Scientist: This site mixes greasy side chains with charged ones, so a binder has to bury the former without stranding the latter away from water. The target is the Asp23/Gls24 family envelope stress response protein of Brachybacterium phenoliresistens, possibly just one domain of it: MTVTGLDTLVRGSTTVPRQVVARIAEQAAAETAASAAGRGARPAARPDADCELYGRTAVLRLEVDLAHPVPLAATLRSLRAHVVRRVEALAGVSVGRLDVEIRALRPQDPARGGPR

The starting design is a 76-residue minibinder: DRVRVRFDADGKMSPTPGDLSAIPDPRERLIRRSAYIQAVLEENPPAEAARRLAAFRARYGAGYDRGLAYYRRLFQ

Modelled complex:
């Protein structure tokens, strides 16, 4: 009877469901999008994420709105870094791939940006 | 159909332009064209960047020129 308890703990039986990983990614992306948007931006639609797990490695797909004008590559790198950090810290899985789809580029202040 | 960016495990970003002709808002089209140009220039060696941007210019013509002008204003 002593075989089951220790072996279970050693094998790392604590796994996080992929839906929880997806929710962590959505929240982290929302935090990054809000930070990049500045003070006058309207609330963005919530990011939407999917996750597949392969052992302890996550493959993530994420749909976001981003503000404009922003430094786009820097903003996307910050978004990725924050998502990866939060998924690793809270779910204990690494991120093997992150695909980001930009649903919309939203003006921060349409009156100040002017019509084009 | 939309602008997509892929990050591999090491954080290398690989952007794609998507179908820019399907975006009806001219301001959004301009921003997405410049986002693609920006990402190609930042993530690729000069020879590969030149190849990808030549293909993009061949496909999108005047949209490329406006996107490049917008990009240059952001990074000059």
């Amino acid at each position: 009877m002593t075989v089951t308890g220790l072996d279970t703990l050693v094998r790392g039986s604590t796994t996080v469901p992929r839906q929880v990983v997806a929710r962590i990614a959505e929240q982290a992306a929302a935090e990054t999008a809000a930070s990049a948007a500045g003070r006058g931006a309207r609330p963005a639609a919530r990011p939407d994420a999917d996750c597949e797990l392969y052992g302890r490695t996550a493959v993530l797909r994420l749909e976001v709105d981003l503000a404009h004008p922003v430094p786009l590559a820097a903003t996307l790198r910050s978004l990725r870094a924050h998502v990866v950090r939060r998924v690793e810290a809270l779910a204990g899985v690494s991120v093997g791939r992150l695909d980001v789809e930009i649903r919309a580029l939203r003006p921060q202040d349409p009156a100040r940006g002017g019509p084009r | 159909d939309r602008v997509r960016v892929r990050f591999d495990a090491d954080g290398k970003m690989s952007p794609t332009p998507g179908d820019l002709s399907a975006i009806p808002d001219p301001r959004e089209r301009l921003i997405r064209r410049s986002a693609y140009i920006q990402a190609v220039l930042e993530e690729n060696p000069p020879a590969e960047a030149a190849r990808r941007l030549a293909a993009f210019r061949a496909r999108y013509g005047a949209g490329y020129d406006r996107g490049l002008a917008y990009y240059r204003r952001l990074f000059q």

Colleague: The structures, like every verdict on binding, are computed rather than measured. The starting design has no reliable placement on the target. Each variant makes replacements in the best binder so far, which we call the working design.

Scientist: True or false: with M13T, the binder no longer holds the target as well as the starting design.

Colleague: True, it is predicted to bind less well. A long, flexible side chain in the binder's second strand becomes short and polar. Neither version docks convincingly, so contacts can't tell us why.

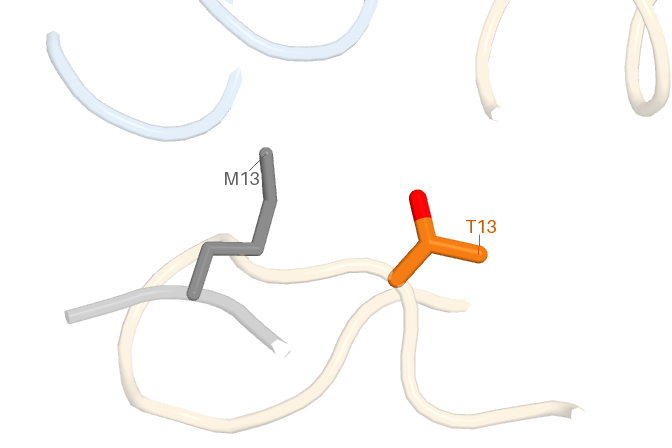
M13T, with the old binder overlaid on the new pose and no target residue near enough to draw; close-ups show old side chains in gray, new ones in orange and target residues in blue. Only one of the repeated predictions is pictured each time, with dashes for its possible hydrogen bonds; a bond that most other predictions lack is treated as absent in the text.

Scientist: Can you tell me whether F7R improves or worsens binding?

Colleague: It worsens predicted binding. An aromatic ring in the binder's first strand gives way to a positive charge, which is costly to bury, though the placement stays too uncertain to blame that.

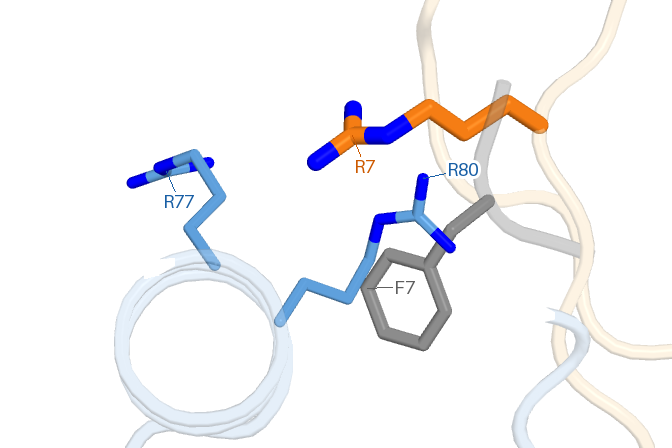
F7R with target R77 and R80, the old binder overlaid on the new pose.

Scientist: Does G11D make the association less stable?

Colleague: Yes, the modelled association is less stable. Glycine allows backbone shapes that other residues resist, so the binder's second strand may need that freedom. There is no dependable pose to check this against.

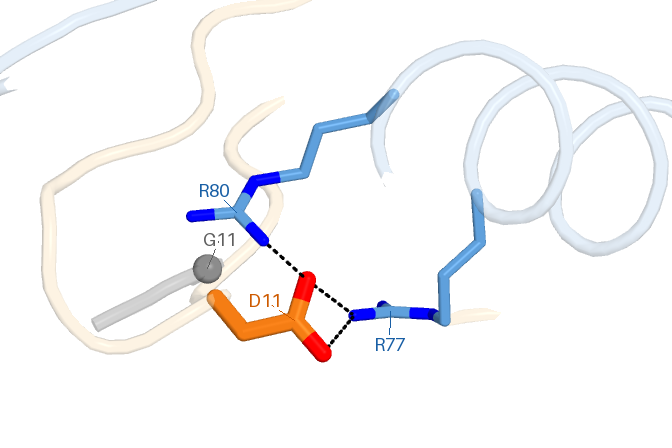
G11D with target R77 and R80.

Scientist: Which direction does binding move with F7Q and G11V together?

Colleague: Downward, by prediction. The first strand loses its ring to a polar amide, and the second gains a branched side chain. The docking remains unresolved, and the two effects can't be separated.

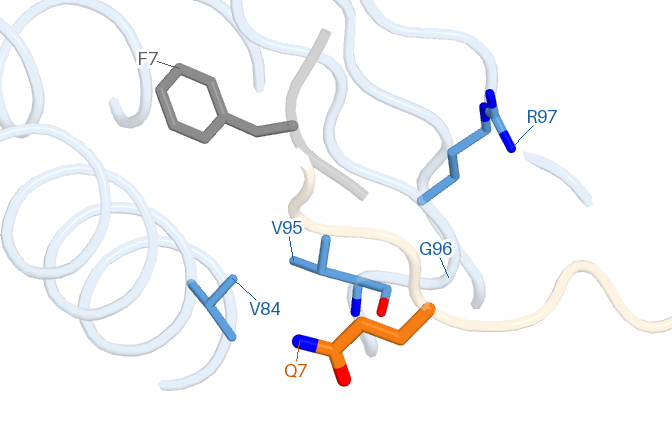
F7Q with target V84, V95, G96 and R97, the old binder overlaid on the new pose.

Scientist: Does R27D help or hurt?

Colleague: Neither; computed binding is about the same. Reversing this charge in the binder's first helix leaves its position on the target undecided.

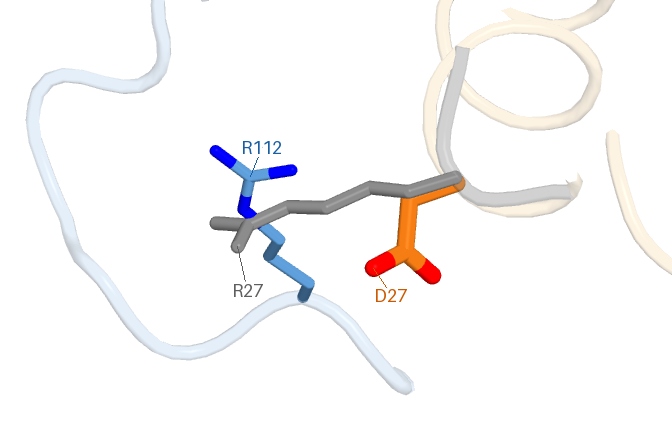
R27D with target R112, the old binder overlaid on the new pose.

Scientist: True or false: D10E leaves the binder with a weaker hold.

Colleague: False; it is expected to bind about as well. This loop residue grows by a carbon and keeps its charge, and still no clear pose emerges. The starting design remains the working design.

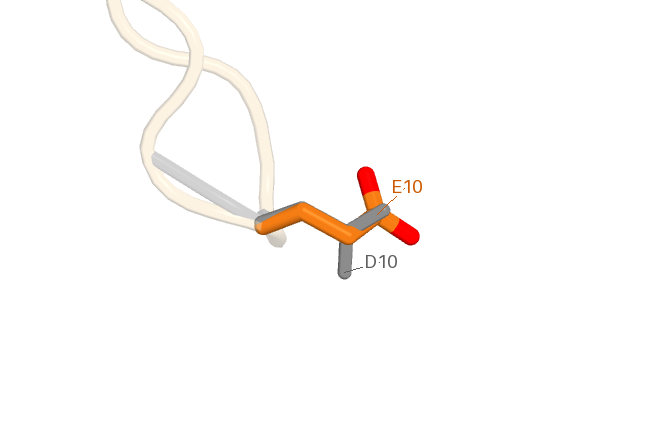
D10E, with no target residue near enough to draw.

Scientist: Is binding better or worse with F7I?

Colleague: Worse, in the model, again without a trustworthy pose. Isoleucine, arginine and glutamine have each featured in a poorer variant, which suggests that this strand position needs the ring's size or shape as well as its greasiness.

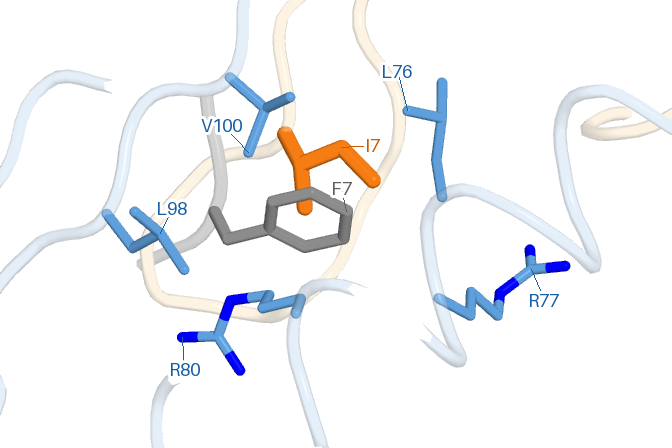
F7I with target L76, R77, R80, L98 and V100.

Scientist: Does E28D destabilize the complex?

Colleague: No, the complex is predicted to become more stable, and this is the new working design. The binder now settles on the target, yet the shorter acid in its first helix makes no lasting contact there. The contacts don't explain the gain.

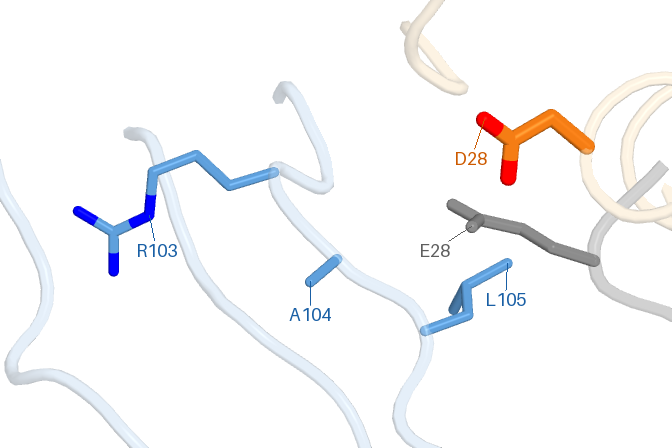
E28D with target R103, A104 and L105.

Scientist: Which way does A39I move binding?

Colleague: Sharply upward in the prediction, so we keep it. The alanine, also in the first helix, had no consistent partner, whereas isoleucine nestles against target L72 and L76. It probably fills a gap over those helical leucines and shields them from water. Elsewhere, binder R32 gains a hydrogen bond to the backbone of target R103, and binder E42 comes to rest on target A73.

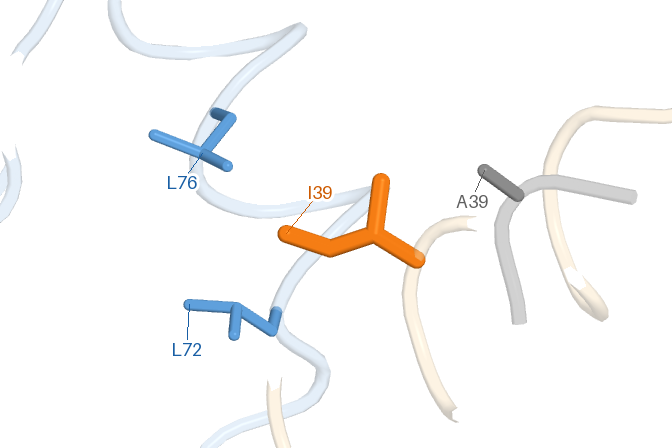
A39I with target L72 and L76.

Scientist: Does Q38N, next door, help or hurt?

Colleague: It hurts predicted binding. Glutamine hydrogen-bonds to the backbone of target V70 and lies against target L72. Asparagine, one carbon shorter, loses the bond and only grazes the leucine, so reach seems to matter. Binder E42 also loses its hydrogen bond to the backbone of target A73, and a new salt bridge from binder R4 to target E101 evidently doesn't compensate.

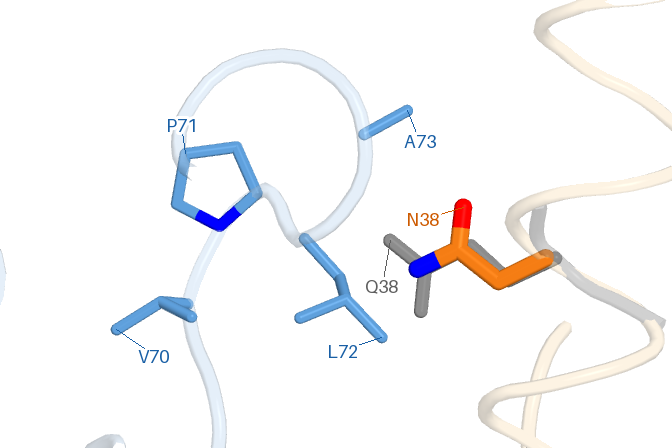
Q38N with target V70, P71, L72 and A73.

Scientist: True or false: with I31K and L74R, the binder falls short of the working design.

Colleague: True, it is modelled to bind far less well. I31, in the binder's first helix, sits against target H68 and L105, while lysine scarcely reaches L105. In the third helix, L74 rests on target P69, and arginine leans on target H68 instead. Putting charges into two nonpolar contacts is a plausible cause, but neither replacement can be singled out.

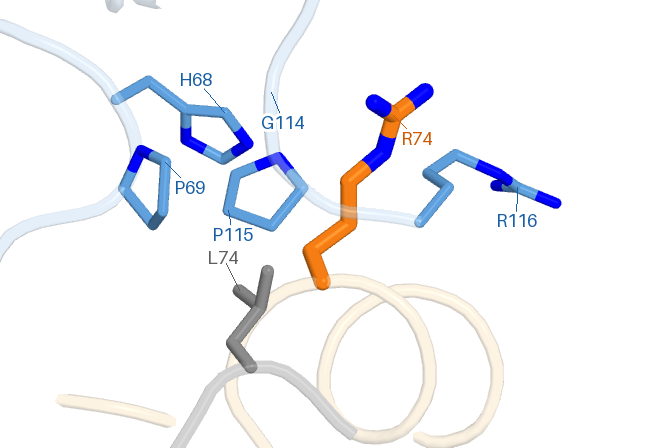
L74R with target H68, P69 and G114 through R116.

Scientist: Does I31F improve or worsen binding?

Colleague: It worsens it, as computed. Phenylalanine keeps the contacts with target H68 and L105 and adds target P107, so lost contact isn't the explanation. Perhaps the broad ring fits less comfortably than isoleucine.

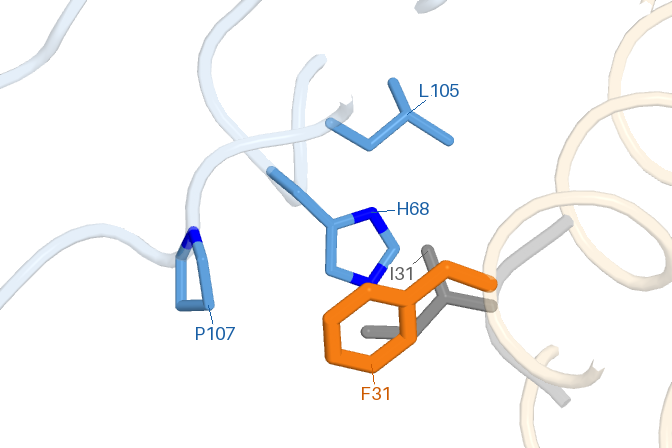
I31F with target H68, L105 and P107.

Scientist: Is the association less stable with A9Q?

Colleague: No, predicted stability is about the same, and we stay with alanine. Either residue in this binder loop touches target G96 and uses its backbone to hydrogen-bond with target R80 and the backbone of G96. The longer side chain finds nothing new.

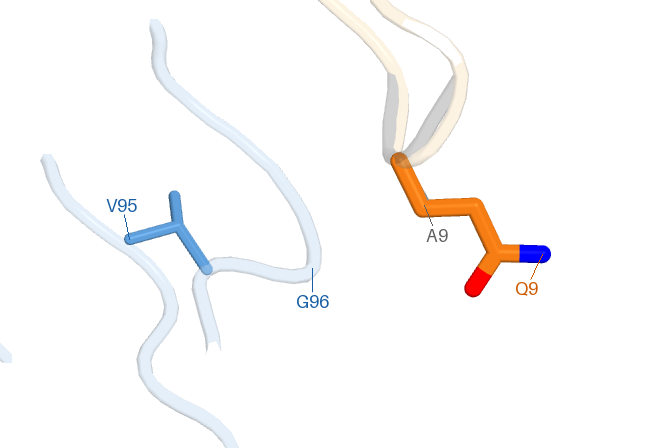
A9Q with target V95 and G96.

Scientist: Where does binding go with A9P and A50E?

Colleague: Upward, the model says, and both enter the working design. Proline keeps the backbone bond to target R80 and the contact with target G96. It loses the backbone bond to G96, as suits a residue with no amide hydrogen. Position 50, in the binder's second helix, has no regular target contact before or after. Proline might stiffen the loop, or glutamate might favor the helix or overall charge, but the credit belongs to the pair.

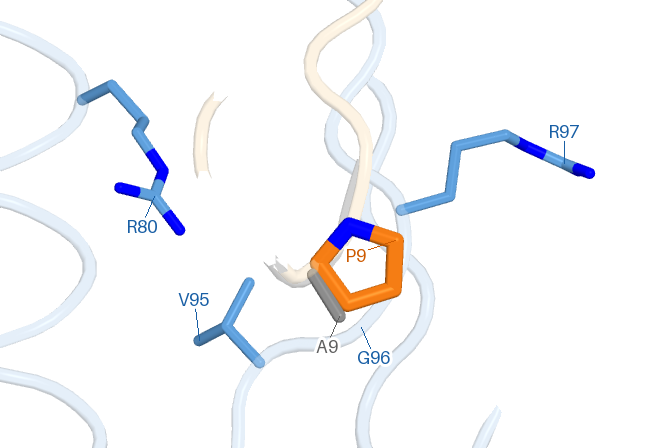
A9P with target R80, V95, G96 and R97.

Scientist: Do R6E and I31N help or hurt?

Colleague: They hurt predicted binding badly. R6, in the binder's first strand, forms a salt bridge with target D99 and lies against the like-charged target R97. Glutamate reverses this, pairing with R97 but sitting near the negative D99. Meanwhile asparagine at 31 keeps target L105 but loses target H68, and binder Y70 loses its hydrogen bond to that histidine. The loosening around H68 may contribute, though we can't divide the blame.

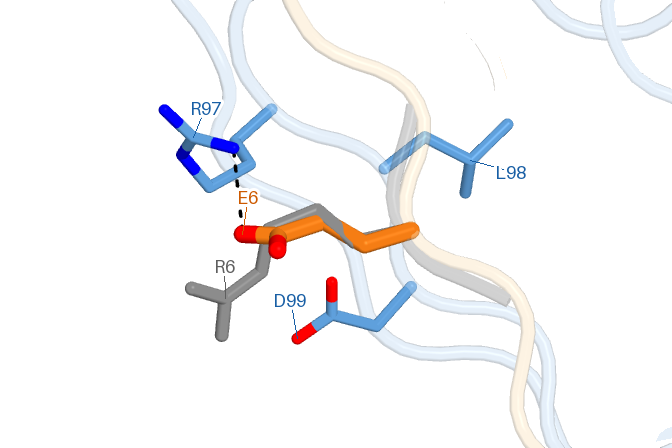
R6E with target R97, L98 and D99.

Scientist: True or false: I39F weakens binding relative to the working design.

Colleague: True, and the predicted loss is large. Isoleucine fits against target L72 and L76, but with phenylalanine the binder no longer has a credible pose. I infer a space of limited size, which alanine underfills and an aromatic ring overcrowds.

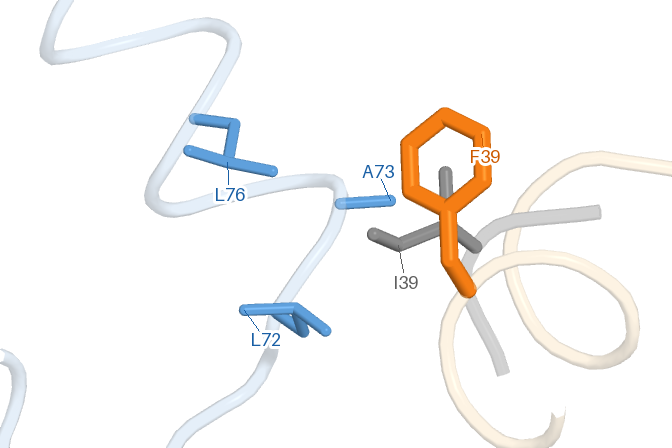
I39F with target L72, A73 and L76.

Scientist: Can you tell me whether Q38R improves or worsens binding?

Colleague: It is expected to worsen it greatly. Like glutamine, arginine bonds to the backbone of target V70 and touches target L72, and it also reaches target P71. Those contacts don't account for the drop. Its bulk or partly buried charge may be costly, and with asparagine apparently too short, glutamine looks the best match of the three.

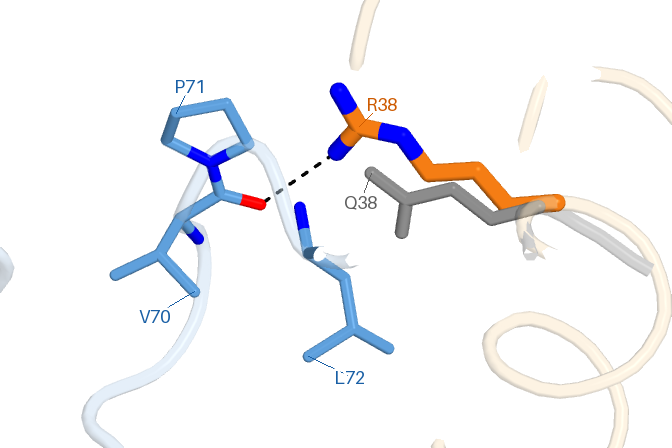
Q38R with target V70, P71 and L72.

Scientist: Which design comes out best overall?

Colleague: The one carrying A9P, E28D, A39I and A50E. It has a confidently modelled interface and is predicted to bind far better than the start: DRVRVRFDPDGKMSPTPGDLSAIPDPRDRLIRRSAYIQIVLEENPPAEAERRLAAFRARYGAGYDRGLAYYRRLFQ

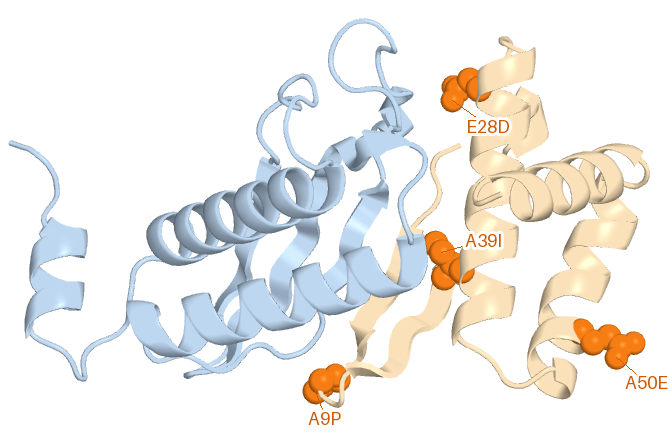
The final complex, with the target in pale blue, the binder in pale orange and side chains that differ from the start as orange spheres.

Scientist: So what does this target want from a binder?

Colleague: The predictions favor a strand laid along its own, with a helix covering the neighboring nonpolar patch. Binder V3, V5 and F7 pair backbone to backbone with target I102, V100 and L98. The F7 ring lies among target L76, R77, R80, L98 and V100, and binder M13 covers target A73 and R77, which may explain why replacing either fared poorly early on.

On the binder's first helix, they favor a medium, branched hydrophobe at 39 against target L72 and L76, and another at 31 against target H68 and L105. Between them, 38 suits a neutral amide long enough to reach the backbone of target V70. Binder Y70, L74 and F75 together cover the target's H68 to V70 stretch.

Complementary charges complete the modelled interface: binder R2 with target E63 and E101, binder R4 with target E101, binder R6 with target D99, and binder E43 with target R77. None of these was varied alone. The predictions also favor keeping glycine at binder 11, aspartate at 28, and P9 together with E50. They argue against rings at 31 or 39, a shorter or positively charged residue at 38, loss of the ring at 7 and, more tentatively, polar or charged side chains at 31 and 74.